Nanobody variants against UPF0102 protein Pmob_0702

The starting design is a 121-residue nanobody (VHH) for which the model finds no reliable placement on its target, the UPF0102 protein Pmob_0702 from Petrotoga mobilis. All structures and binding outcomes here are predicted by computation, and none has been measured.

Target sequence: MNTKGKVYEDKAVSFFLNRDYRIIARNFSYRHGEIDIIALKNKILHLIEVKGGKETFGDPAFRVNSRKLKKIMKVGNYFIATHPKLEFDEIQIDVISVTNDGVINYYPAQRL

Starting nanobody: EVQLVESGGGLVKPGGSLRLSCAASGFTLSDYNNAWFRQAPGKEREFVSAIASDDDTAYVDSVKGRFTISRDNAKNSLYLQMNSLRAEDTAVYYCAAVTWTVESYDLTKYWGQGTLVTVSS

Here is the predicted structure of the unmutated complex.
Amino acid sequence: MNTKGKVYEDKAVSFFLNRDYRIIARNFSYRHGEIDIIALKNKILHLIEVKGGKETFGDPAFRVNSRKLKKIMKVGNYFIATHPKLEFDEIQIDVISVTNDGVINYYPAQRL
Amino acid sequence: EVQLVESGGGLVKPGGSLRLSCAASGFTLSDYNNAWFRQAPGKEREFVSAIASDDDTAYVDSVKGRFTISRDNAKNSLYLQMNSLRAEDTAVYYCAAVTWTVESYDLTKYWGQGTLVTVSS
């Protein structure tokens, strides 16, 4: 992750921490996939992709394409298998975008 | 009815080998990620090995090079070949099937009842 992406990720982490999410992992990788932030709240495991604000431009209909979703699912399945003590009932894929001036847009529950 | 049934446990001397089997019924095992866990007396259940639906495998460090996970789709069965067994491998071994989808996000877990492996002189 480049320096600009790290700033966006740090702001995203703060957003989730301020809302009582527990940060489980950052930049979790498996084979050819990566999850930027893994967080837990209310028995829901959140697999979070961080984007710079220009990529979404605050678009309320923004969604991750199906190929990316499937890659995130594979990394998520590996995470579940290797963390059996972590208790949760659901897994959700989210996107969060951070603008250069720190504006946050959160796109929860990305679906096919 | 969904079932996972483990077999192949028993008493073996240190340095010995055992092959565990897990037969699945009521669902297709390869549609799930499959894993072996173990629980030693007085300890929490711990991850041993996994095989993903695309056949990718993972192992806890303590068993790498000694244990081999495999799946036979025609028999709908999961296996764990355990070689060079040590006293610390003594545990009840469980197989599991785990999956979720982006449509529902619900986590599905199926567990077997376990098979006991004892490694003793």

Residues are numbered sequentially along each chain, not by an antibody scheme. Each variant is made from, and compared with, the best design so far, called the template.

1. Problem: Binder Trp100, in the CDR3 loop, has no assignable contacts while the pose is uncertain. What does Trp100Tyr do? Solution: Predicted binding is reduced, and the starting design remains the template. The variant also lacks a reliable pose, so contacts cannot explain the loss.

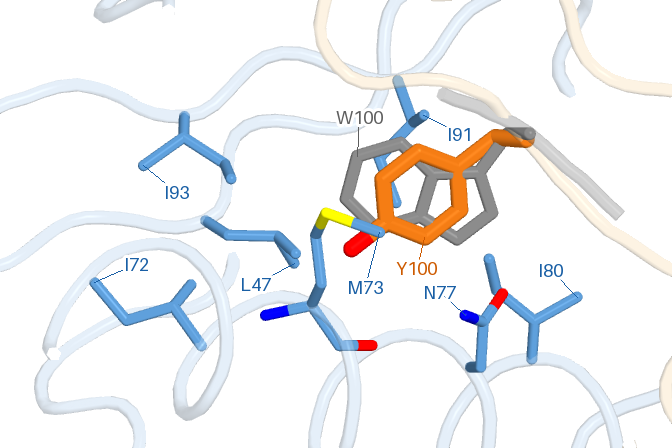
Trp100Tyr is shown with the old side chain in gray, the new one in orange, and target residues including Leu47, Met73, Asn77 and Ile91 in blue. Only one of the repeated predictions is pictured each time, with dashes for its possible hydrogen bonds; the text follows the consensus of the predictions, so the two can differ.

2. Problem: Binder Val98, also in CDR3, likewise has no defined partners. How does Val98Trp fare? Solution: The variant is far more likely to bind, by the model, and becomes the template. Trp98 hydrogen-bonds to target Asn77 and packs against Ile80 and Ala81 on the same helix. An indole offers both a broad nonpolar face and a hydrogen-bond donor, which probably lets it anchor the loop where the short valine cannot.

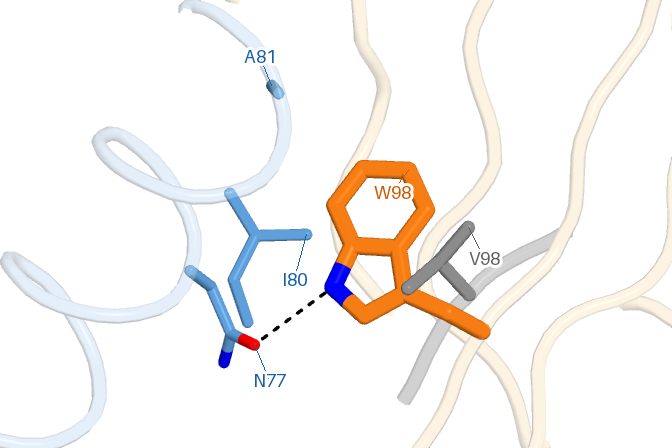
Val98Trp is shown with target Asn77, Ile80 and Ala81.

3. Problem: Binder Asn33, in CDR1, rests against target Asn77 and hydrogen-bonds to it. What follows from Asn33Thr? Solution: Predicted binding is essentially unchanged, so the template keeps Asn33. Threonine retains the hydrogen bond without the packing. Elsewhere, binder Thr57, Val102 and Tyr105 gain contacts with target Tyr30, Leu69 and Ala109, respectively, while binder Asp56 lets go of target Tyr30 and Lys74. These shifts may offset one another.

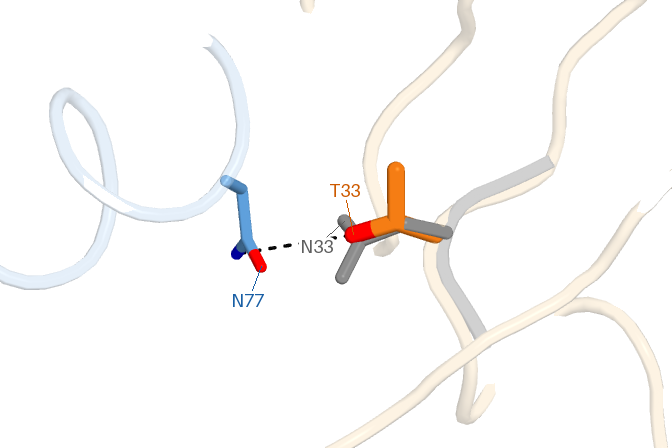
Asn33Thr is shown with target Asn77.

4. Problem: Binder Tyr105, in CDR3, pairs backbone to backbone with target Ile91, packs against Ile91, Gln92 and Ala109, and hydrogen-bonds to the backbone of Gln110. What is the effect of Tyr105Gly? Solution: The modelled interface improves, and Gly105 joins the template. Only the backbone pairing remains at this position, while binder Val102 gains packing against target Arg111. The bulky ring may have hindered the loop's fit along the target strand, costing more than its contacts supplied.

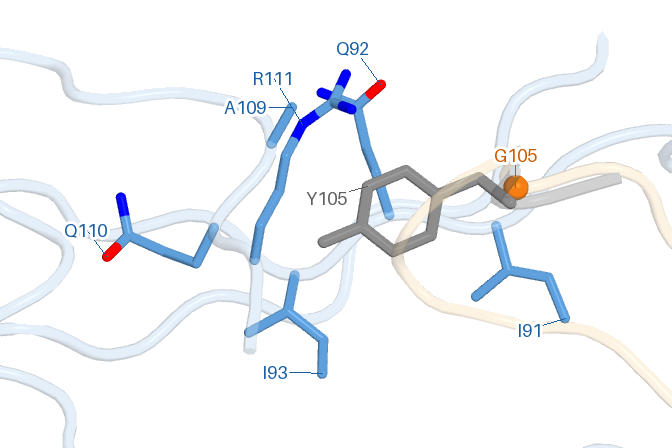
Tyr105Gly is shown with target residues including Ile91, Gln92, Ala109 and Gln110.

5. Problem: Binder Asp106, in CDR3, lies near another negative charge, target Glu90. What happens when Asp106Arg reverses its charge? Solution: The modelled interaction is about as strong as before, and Asp106 stays. Arginine only grazes target Asp89 and Glu90. Binder Leu107 and Trp111 gain packing with target Ile91 and Pro84, respectively, but binder Val102 loses its contact with target Arg111. With no salt bridge formed, charge here seems to matter little.

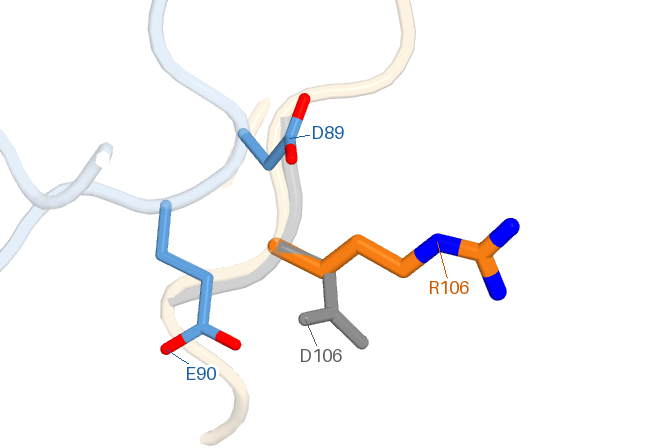
Asp106Arg is shown with target Asp89 and Glu90.

6. Problem: Binder Ala52, in CDR2, makes no consistent contact with the target. How does Ala52Phe compare? Solution: The mutation is predicted to strengthen binding slightly and is carried forward. Phe52 lies against target Tyr30, Asn77 and Tyr78, and binder Thr57 gains a backbone hydrogen bond to target Tyr30. The ring plausibly fills space beside the tyrosines that a methyl group cannot reach.

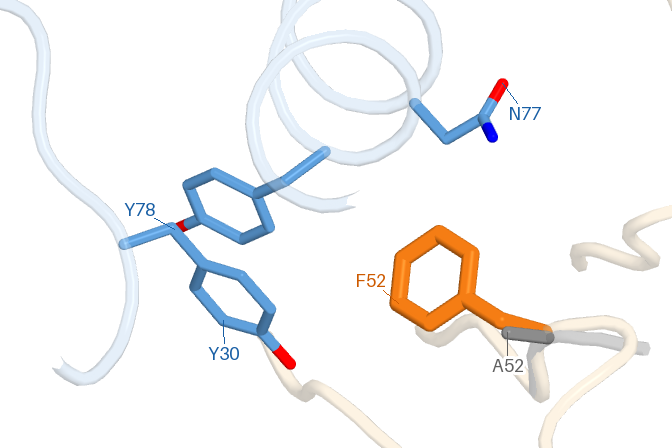
Ala52Phe is shown with target Tyr30, Asn77 and Tyr78.

7. Problem: Binder Glu103, in CDR3, just brushes Arg111 and Leu112 at the target's C-terminus. What does Glu103Phe do? Solution: By the model, the variant is about as likely to bind as the template, which is retained. Phe103 packs against target Leu112, and binder residues 102 and 103 form backbone hydrogen bonds to target Arg111. Packing is lost between binder Trp98 and target Asn77, and between binder Val102 and target Met73, possibly cancelling the gains.

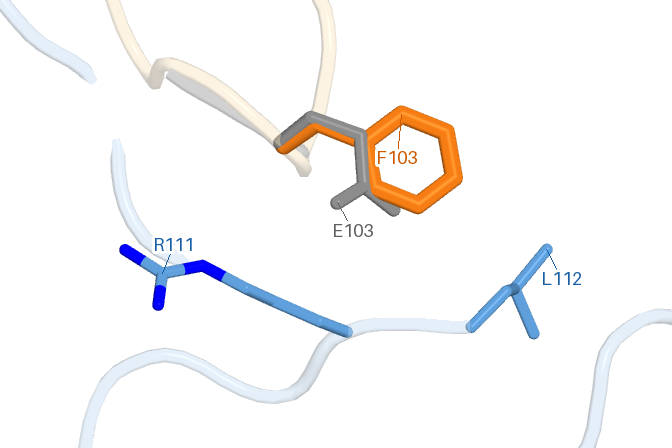
Glu103Phe is shown with target Arg111 and Leu112.

8. Problem: The same binder glutamate, in marginal contact with target Arg111 and Leu112, is replaced in Glu103Tyr. What is the result? Solution: Predicted binding holds roughly level, and Glu103 remains. Tyr103 leans on target Arg111 and makes a backbone hydrogen bond to it, while binder Trp100 gains packing with target Ile80. Neither aromatic residue brings a clear benefit, suggesting that extra contact with the target's tail is worth little.

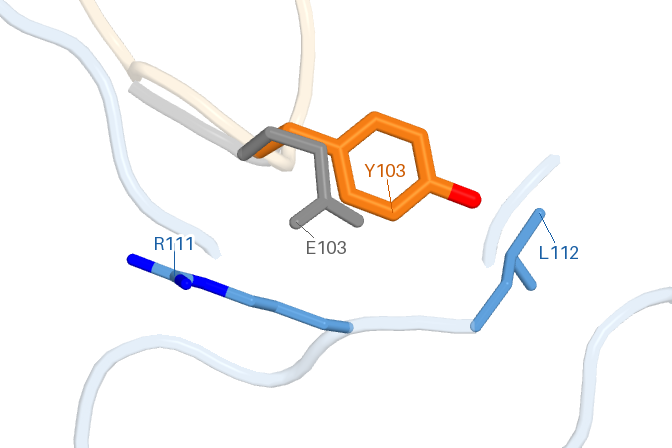
Glu103Tyr is shown with target Arg111 and Leu112.

9. Problem: Binder Val102, in CDR3, sits against target Leu69, Met73 and Ile93. How does Val102Leu fare? Solution: The modelled interface is comparable, so valine is kept. Leucine holds the same partners, reaches target Leu112 and adds a backbone hydrogen bond to Arg111. Valine apparently covers enough of this hydrophobic patch already.

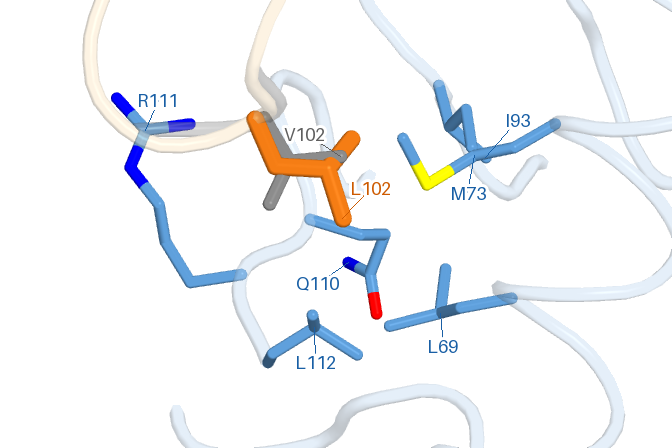
Val102Leu is shown with target residues including Leu69, Met73, Ile93 and Leu112.

10. Problem: Binder Asp56, in CDR2, hydrogen-bonds to target Tyr30, forms salt bridges with Arg31 and Lys74, and packs against Lys74. What comes of Asp56Tyr? Solution: Predicted binding is about the same, and the template stands. Tyr56 packs against target Tyr30 and Arg31, but the salt bridges disappear, as do the backbone hydrogen bonds from binder Thr57 to those residues. Packing may compensate, or the polar contacts may contribute little because water competes for them.

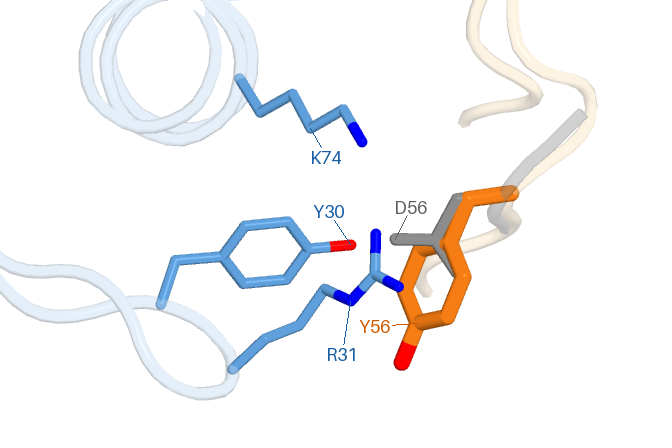
Asp56Tyr is shown with target Tyr30, Arg31 and Lys74.

11. Problem: Binder Asn33 still packs against target Asn77 and hydrogen-bonds to it. What is the effect of Asn33His? Solution: There is no clear change in predicted binding, and Asn33 is retained. Histidine reproduces both interactions, although binder Trp98 loses its packing against target Asn77. Asparagine, threonine and histidine all supply the hydrogen bond, which may explain why they perform alike.

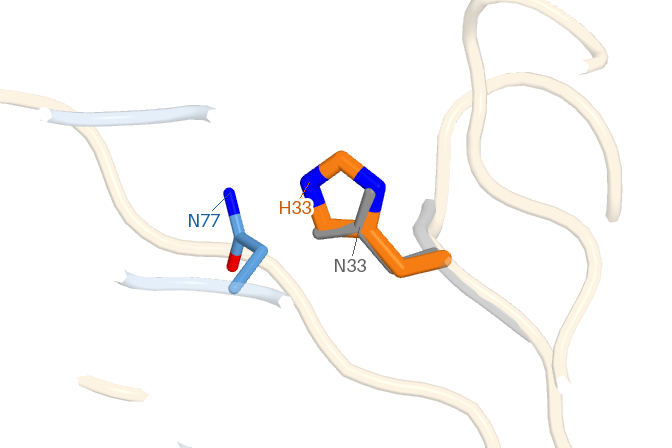
Asn33His is shown with target Asn77.

12. Problem: Binder Ala58, in CDR2, touches target Tyr30 and Tyr78. What does Ala58Tyr do? Solution: The modelled interaction gets neither clearly stronger nor weaker, so alanine stays. Tyr58 meets the same tyrosines. Binder Glu103 gains a backbone hydrogen bond to target Arg111, while binder Thr57 loses its bond to target Tyr30. The larger side chain finds no new partner, probably limiting its value.

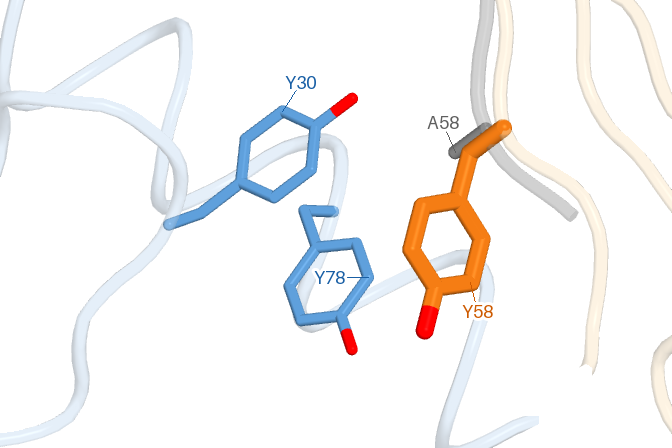
Ala58Tyr is shown with target Tyr30 and Tyr78.

13. Problem: Binder Gly105 contacts the target through its backbone pairing with Ile91. How does Gly105Lys compare? Solution: Predicted binding is effectively unchanged, and the template keeps glycine. Lysine preserves the pairing and adds packing and a hydrogen bond with target Gln92. Binder Glu44 loses its salt bridge to target Lys85, and binder Trp98 its packing against target Asn77. Since a long, flexible side chain is tolerated, the earlier gain at this position likely comes from removing tyrosine rather than from anything unique to glycine.

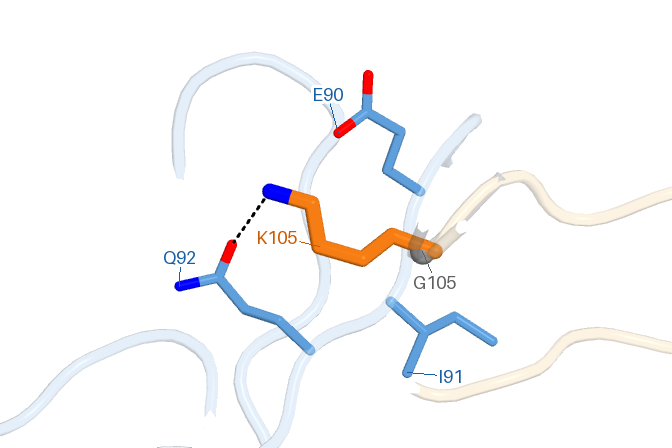
Gly105Lys is shown with target Glu90, Ile91 and Gln92.

14. Problem: Ala58Ser adds a hydroxyl where the binder's alanine meets target Tyr30 and Tyr78. What follows? Solution: The model rates this variant about as likely to bind, and it is not adopted. Serine keeps the packing. Binder Val102 and Glu103 gain backbone hydrogen bonds to target Arg111, and the bond from binder Thr57 to target Tyr30 is lost. Position 58 appears tolerant of both size and modest polarity.

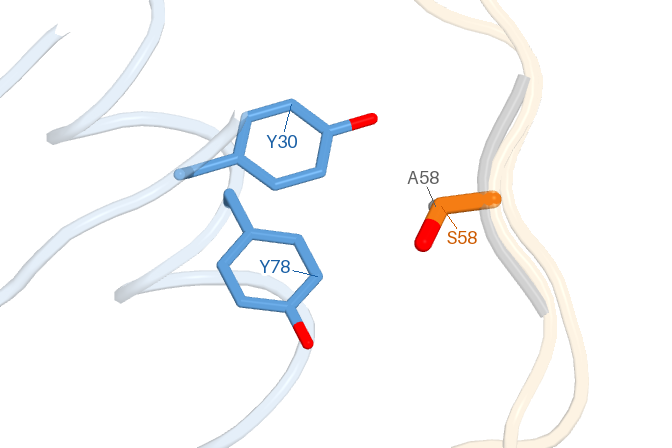
Ala58Ser is shown with target Tyr30 and Tyr78.

15. Problem: Asp56Ile puts a branched hydrocarbon where the binder's aspartate engages target Tyr30, Arg31 and Lys74. What is the result? Solution: The modelled interaction stays at about the same strength, leaving Asp56 in the template. Ile56 packs only against target Arg31. Binder Thr57 loses its backbone hydrogen bonds to target Tyr30 and Arg31, and binder Ala58 no longer touches Tyr30. The contacts alone do not explain the tie, though it suggests that this polar network contributes little.

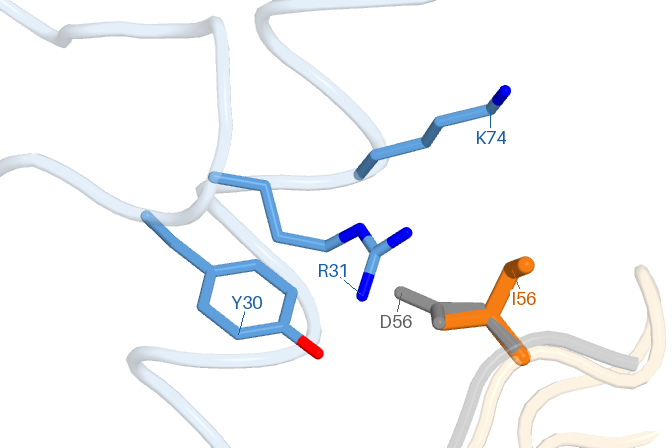
Asp56Ile is shown with target Tyr30, Arg31 and Lys74.

The best design overall carries Val98Trp, Tyr105Gly and Ala52Phe. It has a confidently predicted interface and is far more likely to bind, by the model, than the starting nanobody.

Final nanobody: EVQLVESGGGLVKPGGSLRLSCAASGFTLSDYNNAWFRQAPGKEREFVSAIFSDDDTAYVDSVKGRFTISRDNAKNSLYLQMNSLRAEDTAVYYCAAWTWTVESGDLTKYWGQGTLVTVSS

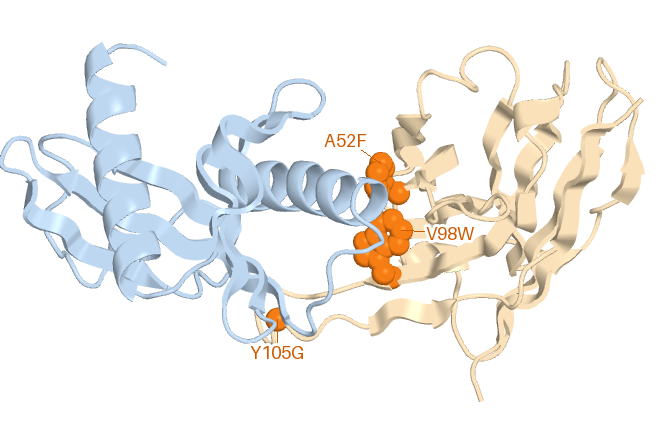
The final complex is shown with the target in pale blue, the binder in pale orange, and binder Phe52, Trp98 and Gly105 marked by orange spheres.

The predictions favor a binder that covers the target's helical face and neighboring strand with nonpolar side chains while hydrogen-bonding to target Asn77. Tryptophan at binder position 98 gives the largest gain. Binder Trp100 also bonds to Asn77 and lies against target Leu47, Met73, Ile91 and Ile93. Binder position 102 accepts valine or leucine, position 33 accepts several hydrogen-bonding side chains, and phenylalanine at 52 helps slightly.

Along the target's strand, binder residues 105 and 107 pair through their backbones with target Ile91 and Asp89, and glycine or lysine suits position 105. The binder's framework residues Phe37 and Phe47 add packing around target Ala81, though no variant tests them.

The predictions argue against tyrosine at binder positions 100 and 105, and against valine at 98. They show little preference among the residues tried at 56, 58, 103 and 106, so a salt bridge or an extra contact there should not be assumed to strengthen predicted binding.